Substitutions in a minibinder against ComFB

The target is the competence protein ComFB from Gemmatimonadota, or possibly one domain of it.

Target sequence: MIRNLTEDRVTEAYRRLSAHFPSFCGCDSCRNDVLIFALNRLPPRYVASDEGKAVTEFQLEKGQNRADIDRTLIDGFKTVAMAPRCGKVKPQTL

Starting binder, 89 residues: MSMREMIEELRKFLREPSLKKARRVLNLIADIVSDPKYESLFKNEELKEIFIYLAKKRYNFEDREFRLVKSAAKVLANILEKADRAENQ

Modelled complex:
């Protein structure tokens, strides 16, 4: 089965980073908007085997790849917060 | 430790992962990587690099490596199981 490991890593990083933005609306719409923002701006990492998964996870643990994911998500939080589409919160600068 | 015992240790970790078991798996990886008896099992250079990296990380293992330890353990168990079956055929 083909998997994009960037999706897993972005989802995990979203949860970790969201703790640093306690005023951010955490509804499904705002969450998905942040995830989509990040996934469209990061390289996909497709794998189909146990070996491919191990190699790709090793690459993603390298500091530059971790920093790129985090920076892109932080940009996503800030962008969505300034123009939330859910209607539940007012625009804010994070 | 025999090949079958190594396989069992890896599979126990994969069934019920924990940080304590992960540390034991890191020690096992270090033993296998350093043993010339198993050198022929590491035909894939990219995988060998991962095992060497993890062997070095056993002193300062962090939560973020846990995902890599699980993936590496699965690969190593498959390699050892294949080798064990070949020896008993």
């Amino acid at each position: 089965m083909i998997r994009n490991l960037t999706e897993d890593r972005v989802t995990e990083a979203y949860r970790r980073l969201s703790a640093h933005f306690p005023s951010f609306c955490g509804c499904d719409s705002c969450r998905n908007d942040v995830l989509i923002f990040a996934l469209n701006r990061l390289p996909p990492r497709y794998v189909a085997s146990d070996e491919g998964k191990a190699v790709t996870e090793f690459q993603l643990e390298k500091g530059q790849n971790r920093a790129d994911i985090d920076r892109t998500l932080i940009d996503g939080f800030k962008t969505v917060a300034m123009a939330p589409r859910c209607g539940k919160v007012k625009p804010q600068t994070l | 430790m025999s090949m079958r015992e190594m396989i069992e240790e890896l599979r126990k970790f994969l069934r019920e992962p924990s940080l304590k078991k992960a540390r034991r798996v890191l020690n096992l990886i270090a033993d296998i990587v350093s043993d010339p008896k198993y050198e022929s099992l590491f035909k894939n250079e990219e995988l060998k690099e991962i095992f060497i990296y993890l062997a070095k990380k056993r002193y300062n293992f962090e939560d973020r490596e846990f995902r890599l330890v699980k993936s590496a353990a699965k690969v190593l168990a498959n390699i050892l199981e294949k080798a064990d079956r070949a020896e008993n055929q």

The target's site is helical, with nonpolar Ala54, Val55 and Phe58 set among charged residues, including Arg9, Glu12, Asp50, Glu51, Glu57, Glu61 and Arg66. The binder meets it with helix 3 (positions 46 to 53) and helix 4 (positions 64 to 78). All structures and effects reported here come from computer predictions, not measurements. Every substitution is in the binder. Each design is built on and compared with the working design, meaning the best so far, beginning with the starting binder.

1. E49N and L68Y replace two neighbors of target Phe58: Glu49 on helix 3 and Leu68 on helix 4, which also touches target Glu57. Computed binding goes down sharply, and neither substitution is kept. The complex cannot be placed reliably, so the new contacts are unknown. Tyrosine may be too bulky for the leucine's space, though asparagine could also contribute.

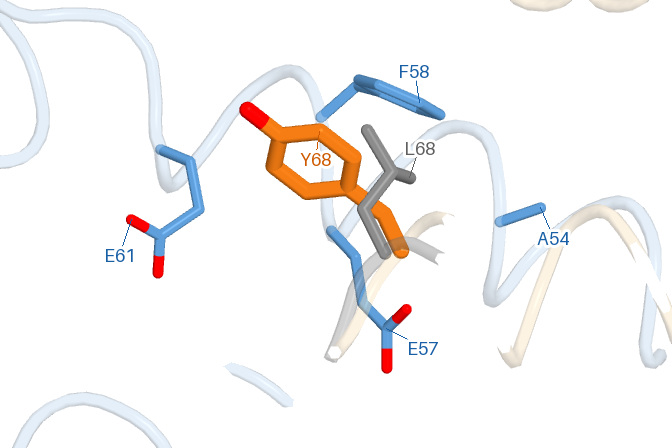
L68Y beside target Ala54, Glu57, Phe58 and Glu61, with the old side chain in gray, the new one in orange and target residues in blue. Throughout, dashed lines are the polar contacts of just the one model drawn; the description keeps to bonds found in a majority of the models.

2. E49K and L68F reverse the charge of Glu49 and put a ring in place of Leu68, both of which lie against target Phe58. Computed binding goes down, and the predicted arrangement is uncertain. Phenylalanine keeps the position hydrophobic, so if it is responsible, shape is the likelier problem.

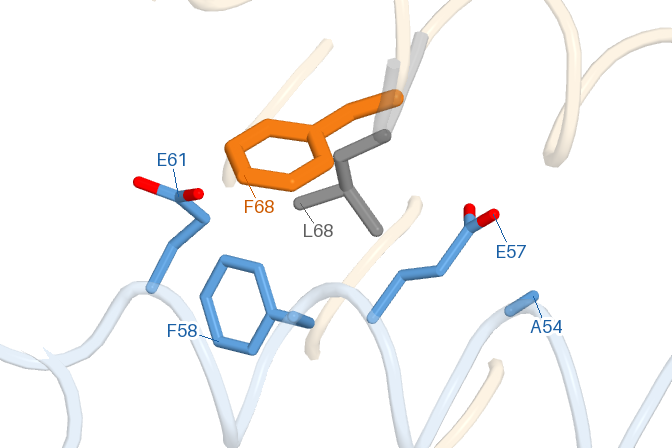
L68F with target Ala54, Glu57, Phe58 and Glu61.

3. E49V and L68W alter the same two contacts with target Phe58, using a short branched side chain and the largest aromatic one. The result is a steep drop in computed binding, with no dependable model of the complex. Tryptophan plausibly crowds the interface, and valine is also a poorer helix former than glutamate.

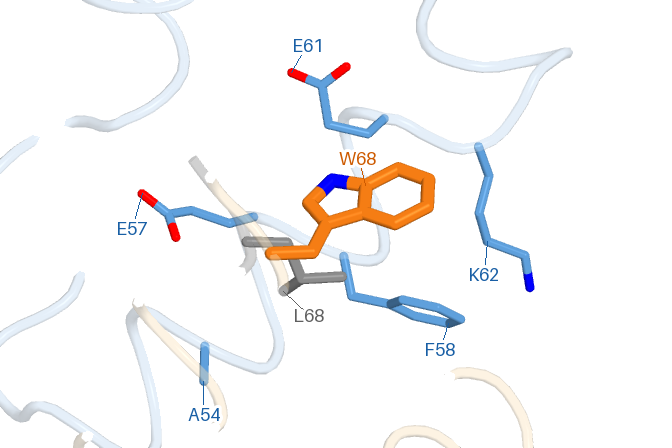
L68W among target Ala54, Glu57, Phe58, Glu61 and Lys62.

4. E46W and V75L enlarge Glu46, which rests on target Val55 from helix 3, and Val75, which meets target Asp50 and Glu51 from helix 4. Computed binding goes down. Added bulk at either position might hold the helices off the target, but the modelled complex is too uncertain to show this.

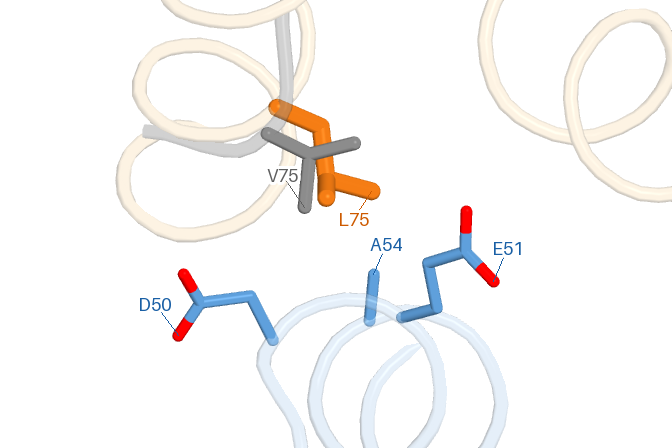
V75L near target Asp50, Glu51 and Ala54.

5. L47K and E49D change Leu47, which touches target Glu51, and shorten Glu49 beside target Phe58. Computed binding falls a long way, and no trustworthy pose emerges. Although lysine could in principle pair with the glutamate, it gives up a hydrophobic side chain, while aspartate has less reach and favors a helix less.

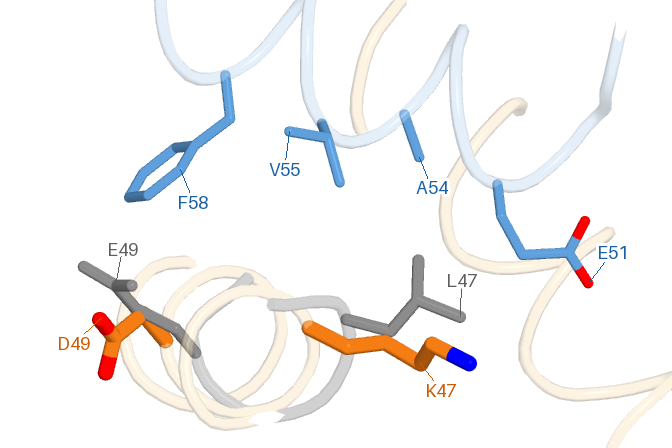
L47K and E49D with target Glu51, Ala54, Val55 and Phe58.

6. E46G and E49L remove two acids from helix 3, which contact target Val55 and Phe58, respectively. Computed binding goes down. Neither new residue keeps a consistent contact with the target. Glycine has no side chain to offer and may loosen the helix, and leucine, though nonpolar, does not take over the contact with the target's ring.

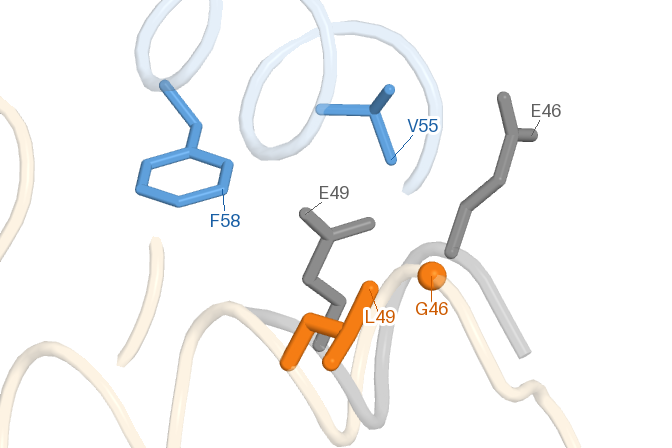
E49L and E46G near target Val55 and Phe58.

7. S71W and N78H replace two hydrogen-bonding residues of helix 4. Ser71 sits against target Ala54 and bonds to target Glu57, while Asn78 bonds to target Asp50. Computed binding goes down steeply, leaving the binder's placement unresolved. A serine so close to the target probably leaves no room for tryptophan, although histidine's share is unknown.

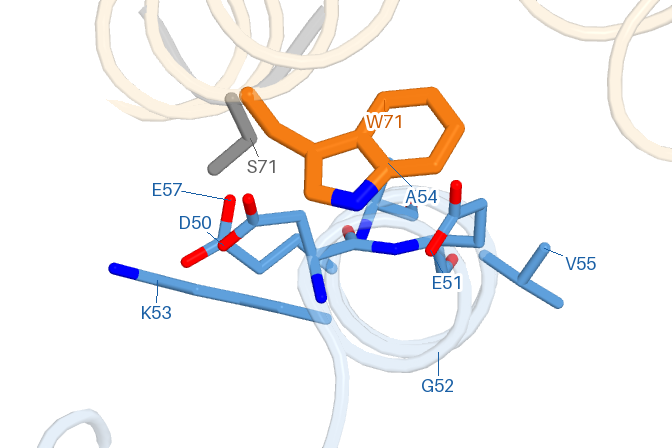
S71W, laid onto the earlier design's pose, amid target residues Asp50 through Val55 and Glu57.

8. R67N and N78E both lie on helix 4. Arg67 forms a salt bridge with target Glu12 and touches target Glu57 and the like-charged Arg9; Asn78 hydrogen-bonds to target Asp50. The pair lowers computed binding and yields no reliable structure. Charge could explain it, since asparagine cannot form the salt bridge and glutamate would face another acid.

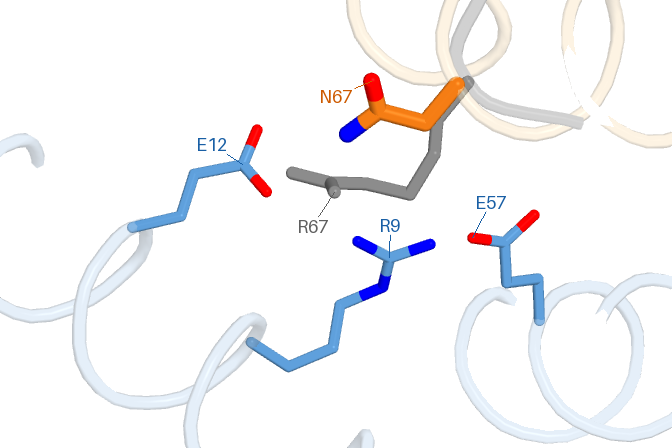
R67N with target Arg9, Glu12 and Glu57.

9. E46I and R64M exchange charged residues for hydrophobic ones: Glu46 against target Val55, and Arg64 near the similarly charged target Arg66. Computed binding goes down. Ile46 still touches target Val55, but Met64 has no regular partner, and binder Ser71 loses its hydrogen bond to target Glu57. Any relief of repulsion is apparently too small to offset the pair's other effects.

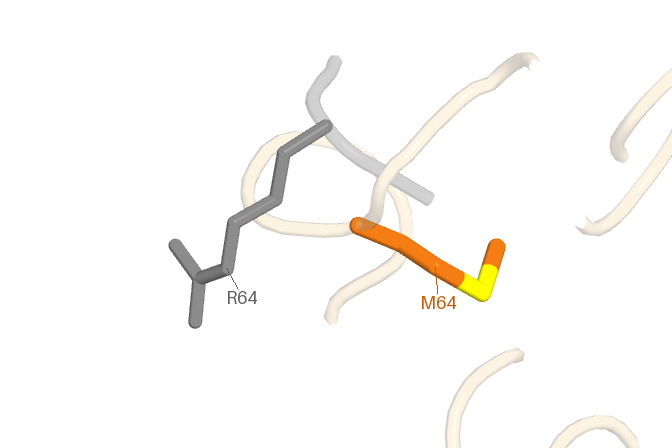
R64M, with the old binder laid onto the new pose and no target residue close enough to be drawn.

10. L68E and V75L change Leu68, which lies on target Glu57 and Phe58, and Val75, next to target Asp50 and Glu51. A large fall in computed binding follows, and the pose is indeterminate. V75L accompanied a smaller fall in design 4, which casts suspicion on Glu68, an acid placed in a hydrophobic contact beside a target acid.

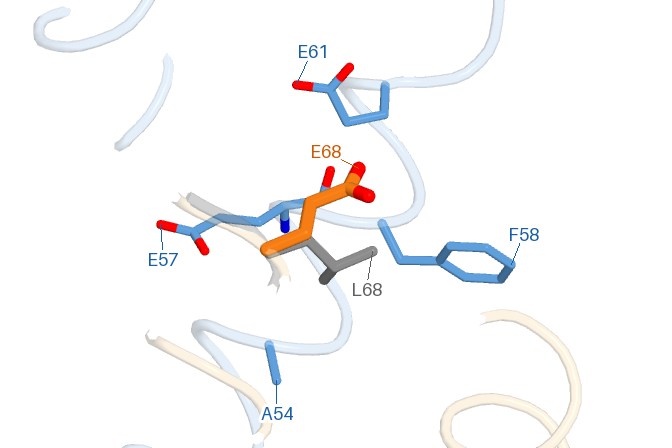
L68E, laid onto the earlier design's pose, beside target Ala54, Glu57, Phe58 and Glu61.

11. R67K and K74M alter the binder's two salt bridges, from Arg67 to target Glu12 and from Lys74 to target Asp50. Computed binding goes down. Lys67 keeps its bridge but no longer lies against target Arg9 or Glu57, and Met74 touches target Asp50 without a charge to pair with it. These losses seem to outweigh a new bridge from binder Arg64 to target Glu61.

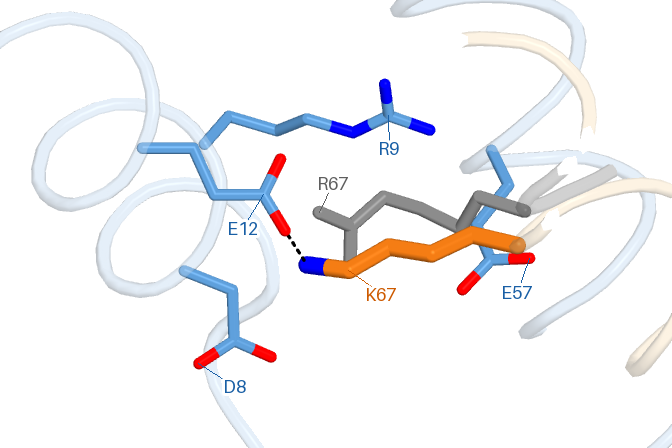
R67K with target Asp8, Arg9, Glu12 and Glu57.

12. R64D and S71M reverse the charge of Arg64, near target Arg66, and lengthen Ser71, which contacts target Ala54 and Glu57. Computed binding drops sharply, and the complex is poorly defined. Methionine may overfill position 71, as suspected for tryptophan. Aspartate might attract target Arg66 but could also repel target Glu61.

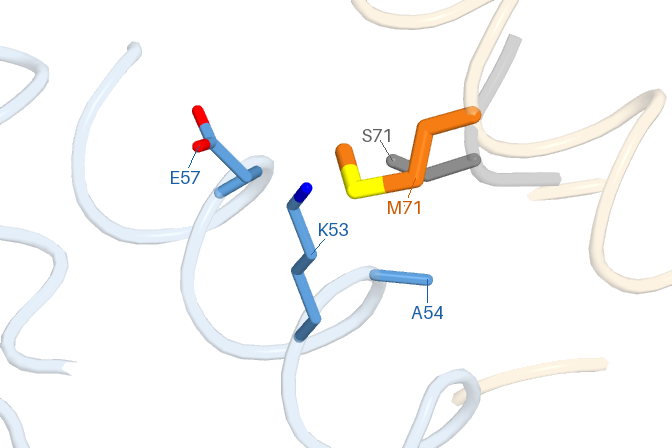
S71M facing target Lys53, Ala54 and Glu57.

13. L47Q and L68F replace Leu47, against target Glu51, and Leu68, against target Glu57 and Phe58. Computed binding goes far down, with no credible pose. The fall exceeds that of design 2, which also carries L68F, suggesting that glutamine at 47 is less well tolerated than lysine at 49.

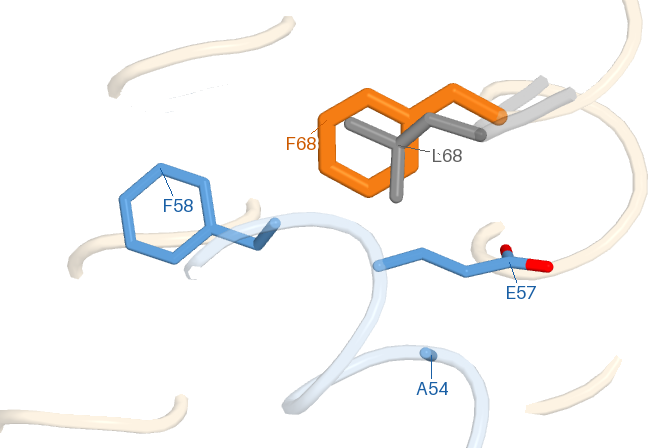
L68F next to target Ala54, Glu57 and Phe58.

14. L19S and S71A change Leu19 on helix 2, which has no lasting contact with the target, and Ser71, which touches target Ala54 and hydrogen-bonds to target Glu57. Computed binding goes up, and this becomes the working design. Ala71 gives up the hydrogen bond but nestles against target Lys53 and Ala54, while binder Arg64 gains a salt bridge to target Glu61. A small, helix-favoring side chain probably suits this close approach. Ser19 also stays off the target, though an indirect contribution cannot be excluded.

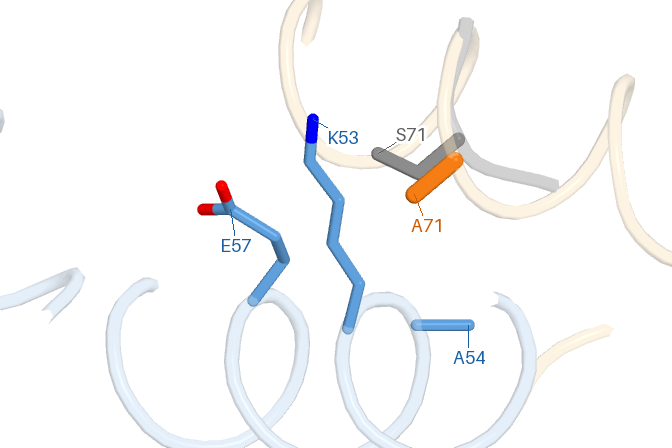
S71A facing target Lys53, Ala54 and Glu57.

15. R67A and K74A truncate Arg67 and Lys74, which form salt bridges to target Glu12 and Asp50. Computed binding goes down, so the working design remains design 14. Ala67 only grazes target Glu57, and Ala74 still touches target Asp50. Both bridges are gone, the likely cause of the decline.

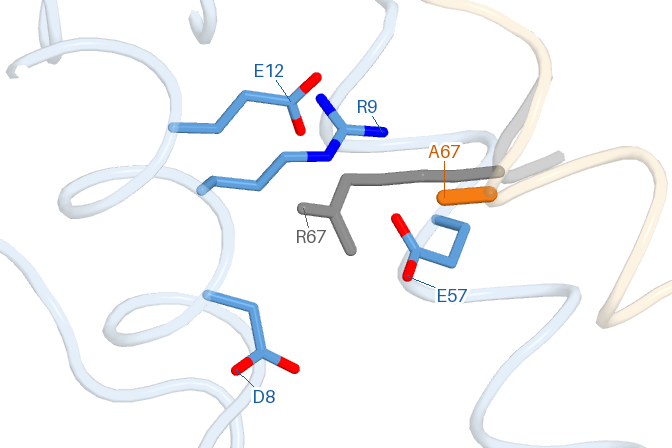
R67A with target Asp8, Arg9, Glu12 and Glu57.

16. E46R and E65L replace Glu46, on target Val55, and Glu65 of helix 4, which in the working design lies near the like-charged target Glu61. Computed binding goes up, and both substitutions join L19S and S71A in the working design. Arg46 keeps the contact with target Val55 without forming a salt bridge, and Leu65 now rests on target Glu61. Removing two negative charges facing a largely acidic site plausibly helps, but their effects cannot be separated.

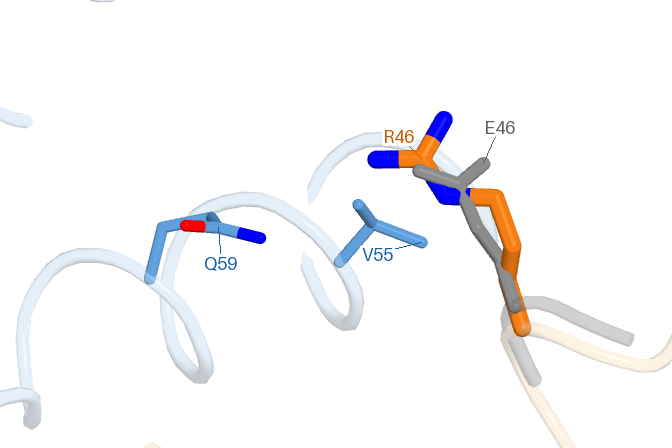
E46R near target Val55 and Gln59.

17. R46W and R67N replace Arg46, on target Val55, and Arg67, which bridges to target Glu12 and touches target Arg9 and Glu57. Computed binding goes down sharply, and neither is retained. Trp46 reaches both target Glu51 and Val55, while Asn67 keeps only a hydrogen bond to target Glu12. The wider contact apparently cannot make up for losing the salt bridge and two positive charges.

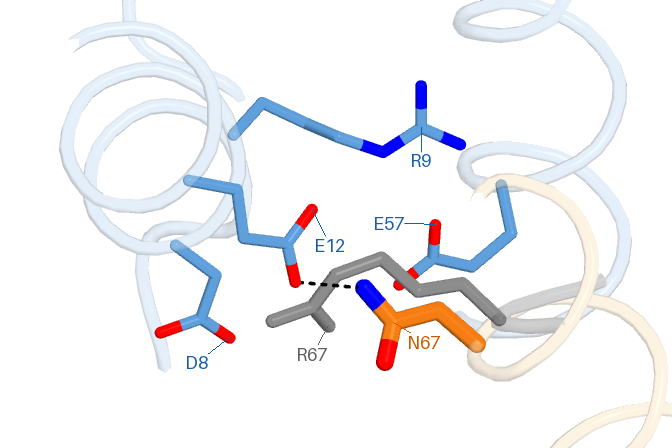
R67N with target Asp8, Arg9, Glu12 and Glu57.

18. L47F and I50A enlarge Leu47, which touches target Glu51, and shrink Ile50, which spans target Ala54, Val55 and Phe58. There is a large loss of computed binding. Phe47 finds no stable partner on the target, and Ala50 reaches only target Phe58. Helix 3 thus uncovers much of the nonpolar patch, which probably accounts for the loss.

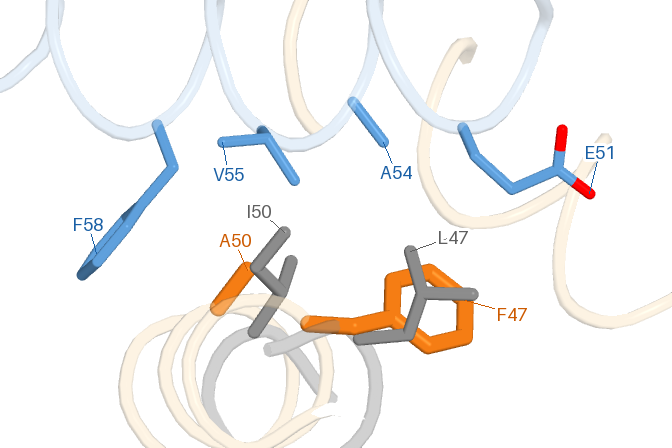
I50A and L47F with target Glu51, Ala54, Val55 and Phe58.

19. R67K and A71V change Arg67, the partner of target Glu12, Arg9 and Glu57, and Ala71, which sits on target Lys53 and Ala54. Computed binding goes down, leaving the working design unchanged. Lys67 keeps the salt bridge, Val71 additionally touches target Asp50, and binder Arg64 settles against target Glu61. However, binder Leu68 loses contact with target Glu61, and binder Asn78 loses its hydrogen bond to target Asp50. Valine's extra bulk may shift helix 4, though lysine could share the blame.

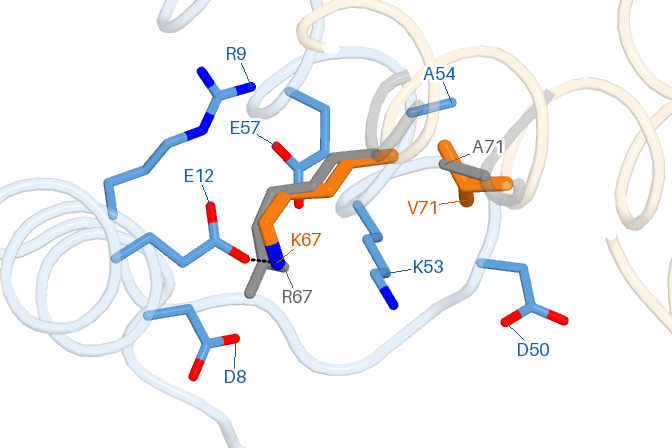
R67K and A71V with target Arg9, Glu12, Asp50, Lys53, Ala54 and Glu57.

The best design overall is design 16, carrying L19S, E46R, E65L and S71A. Its computed binding is far above that of the starting binder, and its interface is predicted with confidence.

Final sequence: MSMREMIEELRKFLREPSSKKARRVLNLIADIVSDPKYESLFKNERLKEIFIYLAKKRYNFEDRLFRLVKAAAKVLANILEKADRAENQ

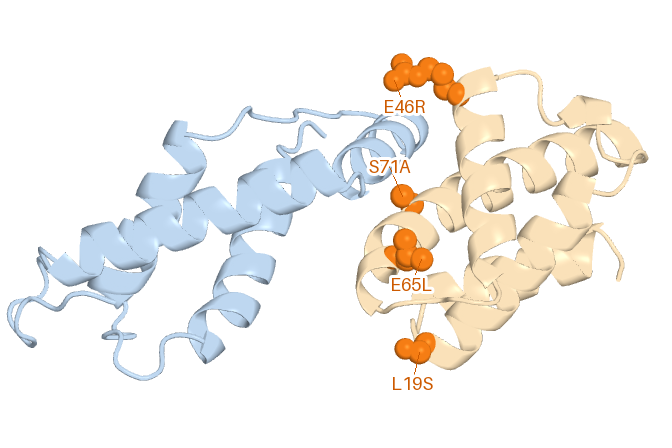
The whole final complex, with the target in pale blue, the binder in pale orange and side chains that differ from the start as orange spheres.

Because substitutions always come in pairs, preferences at single positions are inferences. The predictions favor aliphatic side chains over the target's nonpolar patch: binder Ile50 across target Ala54, Val55 and Phe58, Leu68 on target Phe58, and a residue as small as alanine at 71 against target Ala54. Binder Glu49 and the untested Tyr53 also flank target Phe58, while Leu47 and Val75 rest on target Glu51 and Asp50.

Around the patch, the predictions favor partners for the target's acids: binder Arg67 for target Glu12, Lys74 and Asn78 for target Asp50, and Arg64 for target Glu61. They also prefer Arg46 and Leu65, taken together, to two glutamates. They argue against aromatic or acidic residues at 68, anything larger than serine at 71, shrinking Ile50, replacing Leu47 or Glu49 with the residues tried, and giving up the salt bridges of helix 4.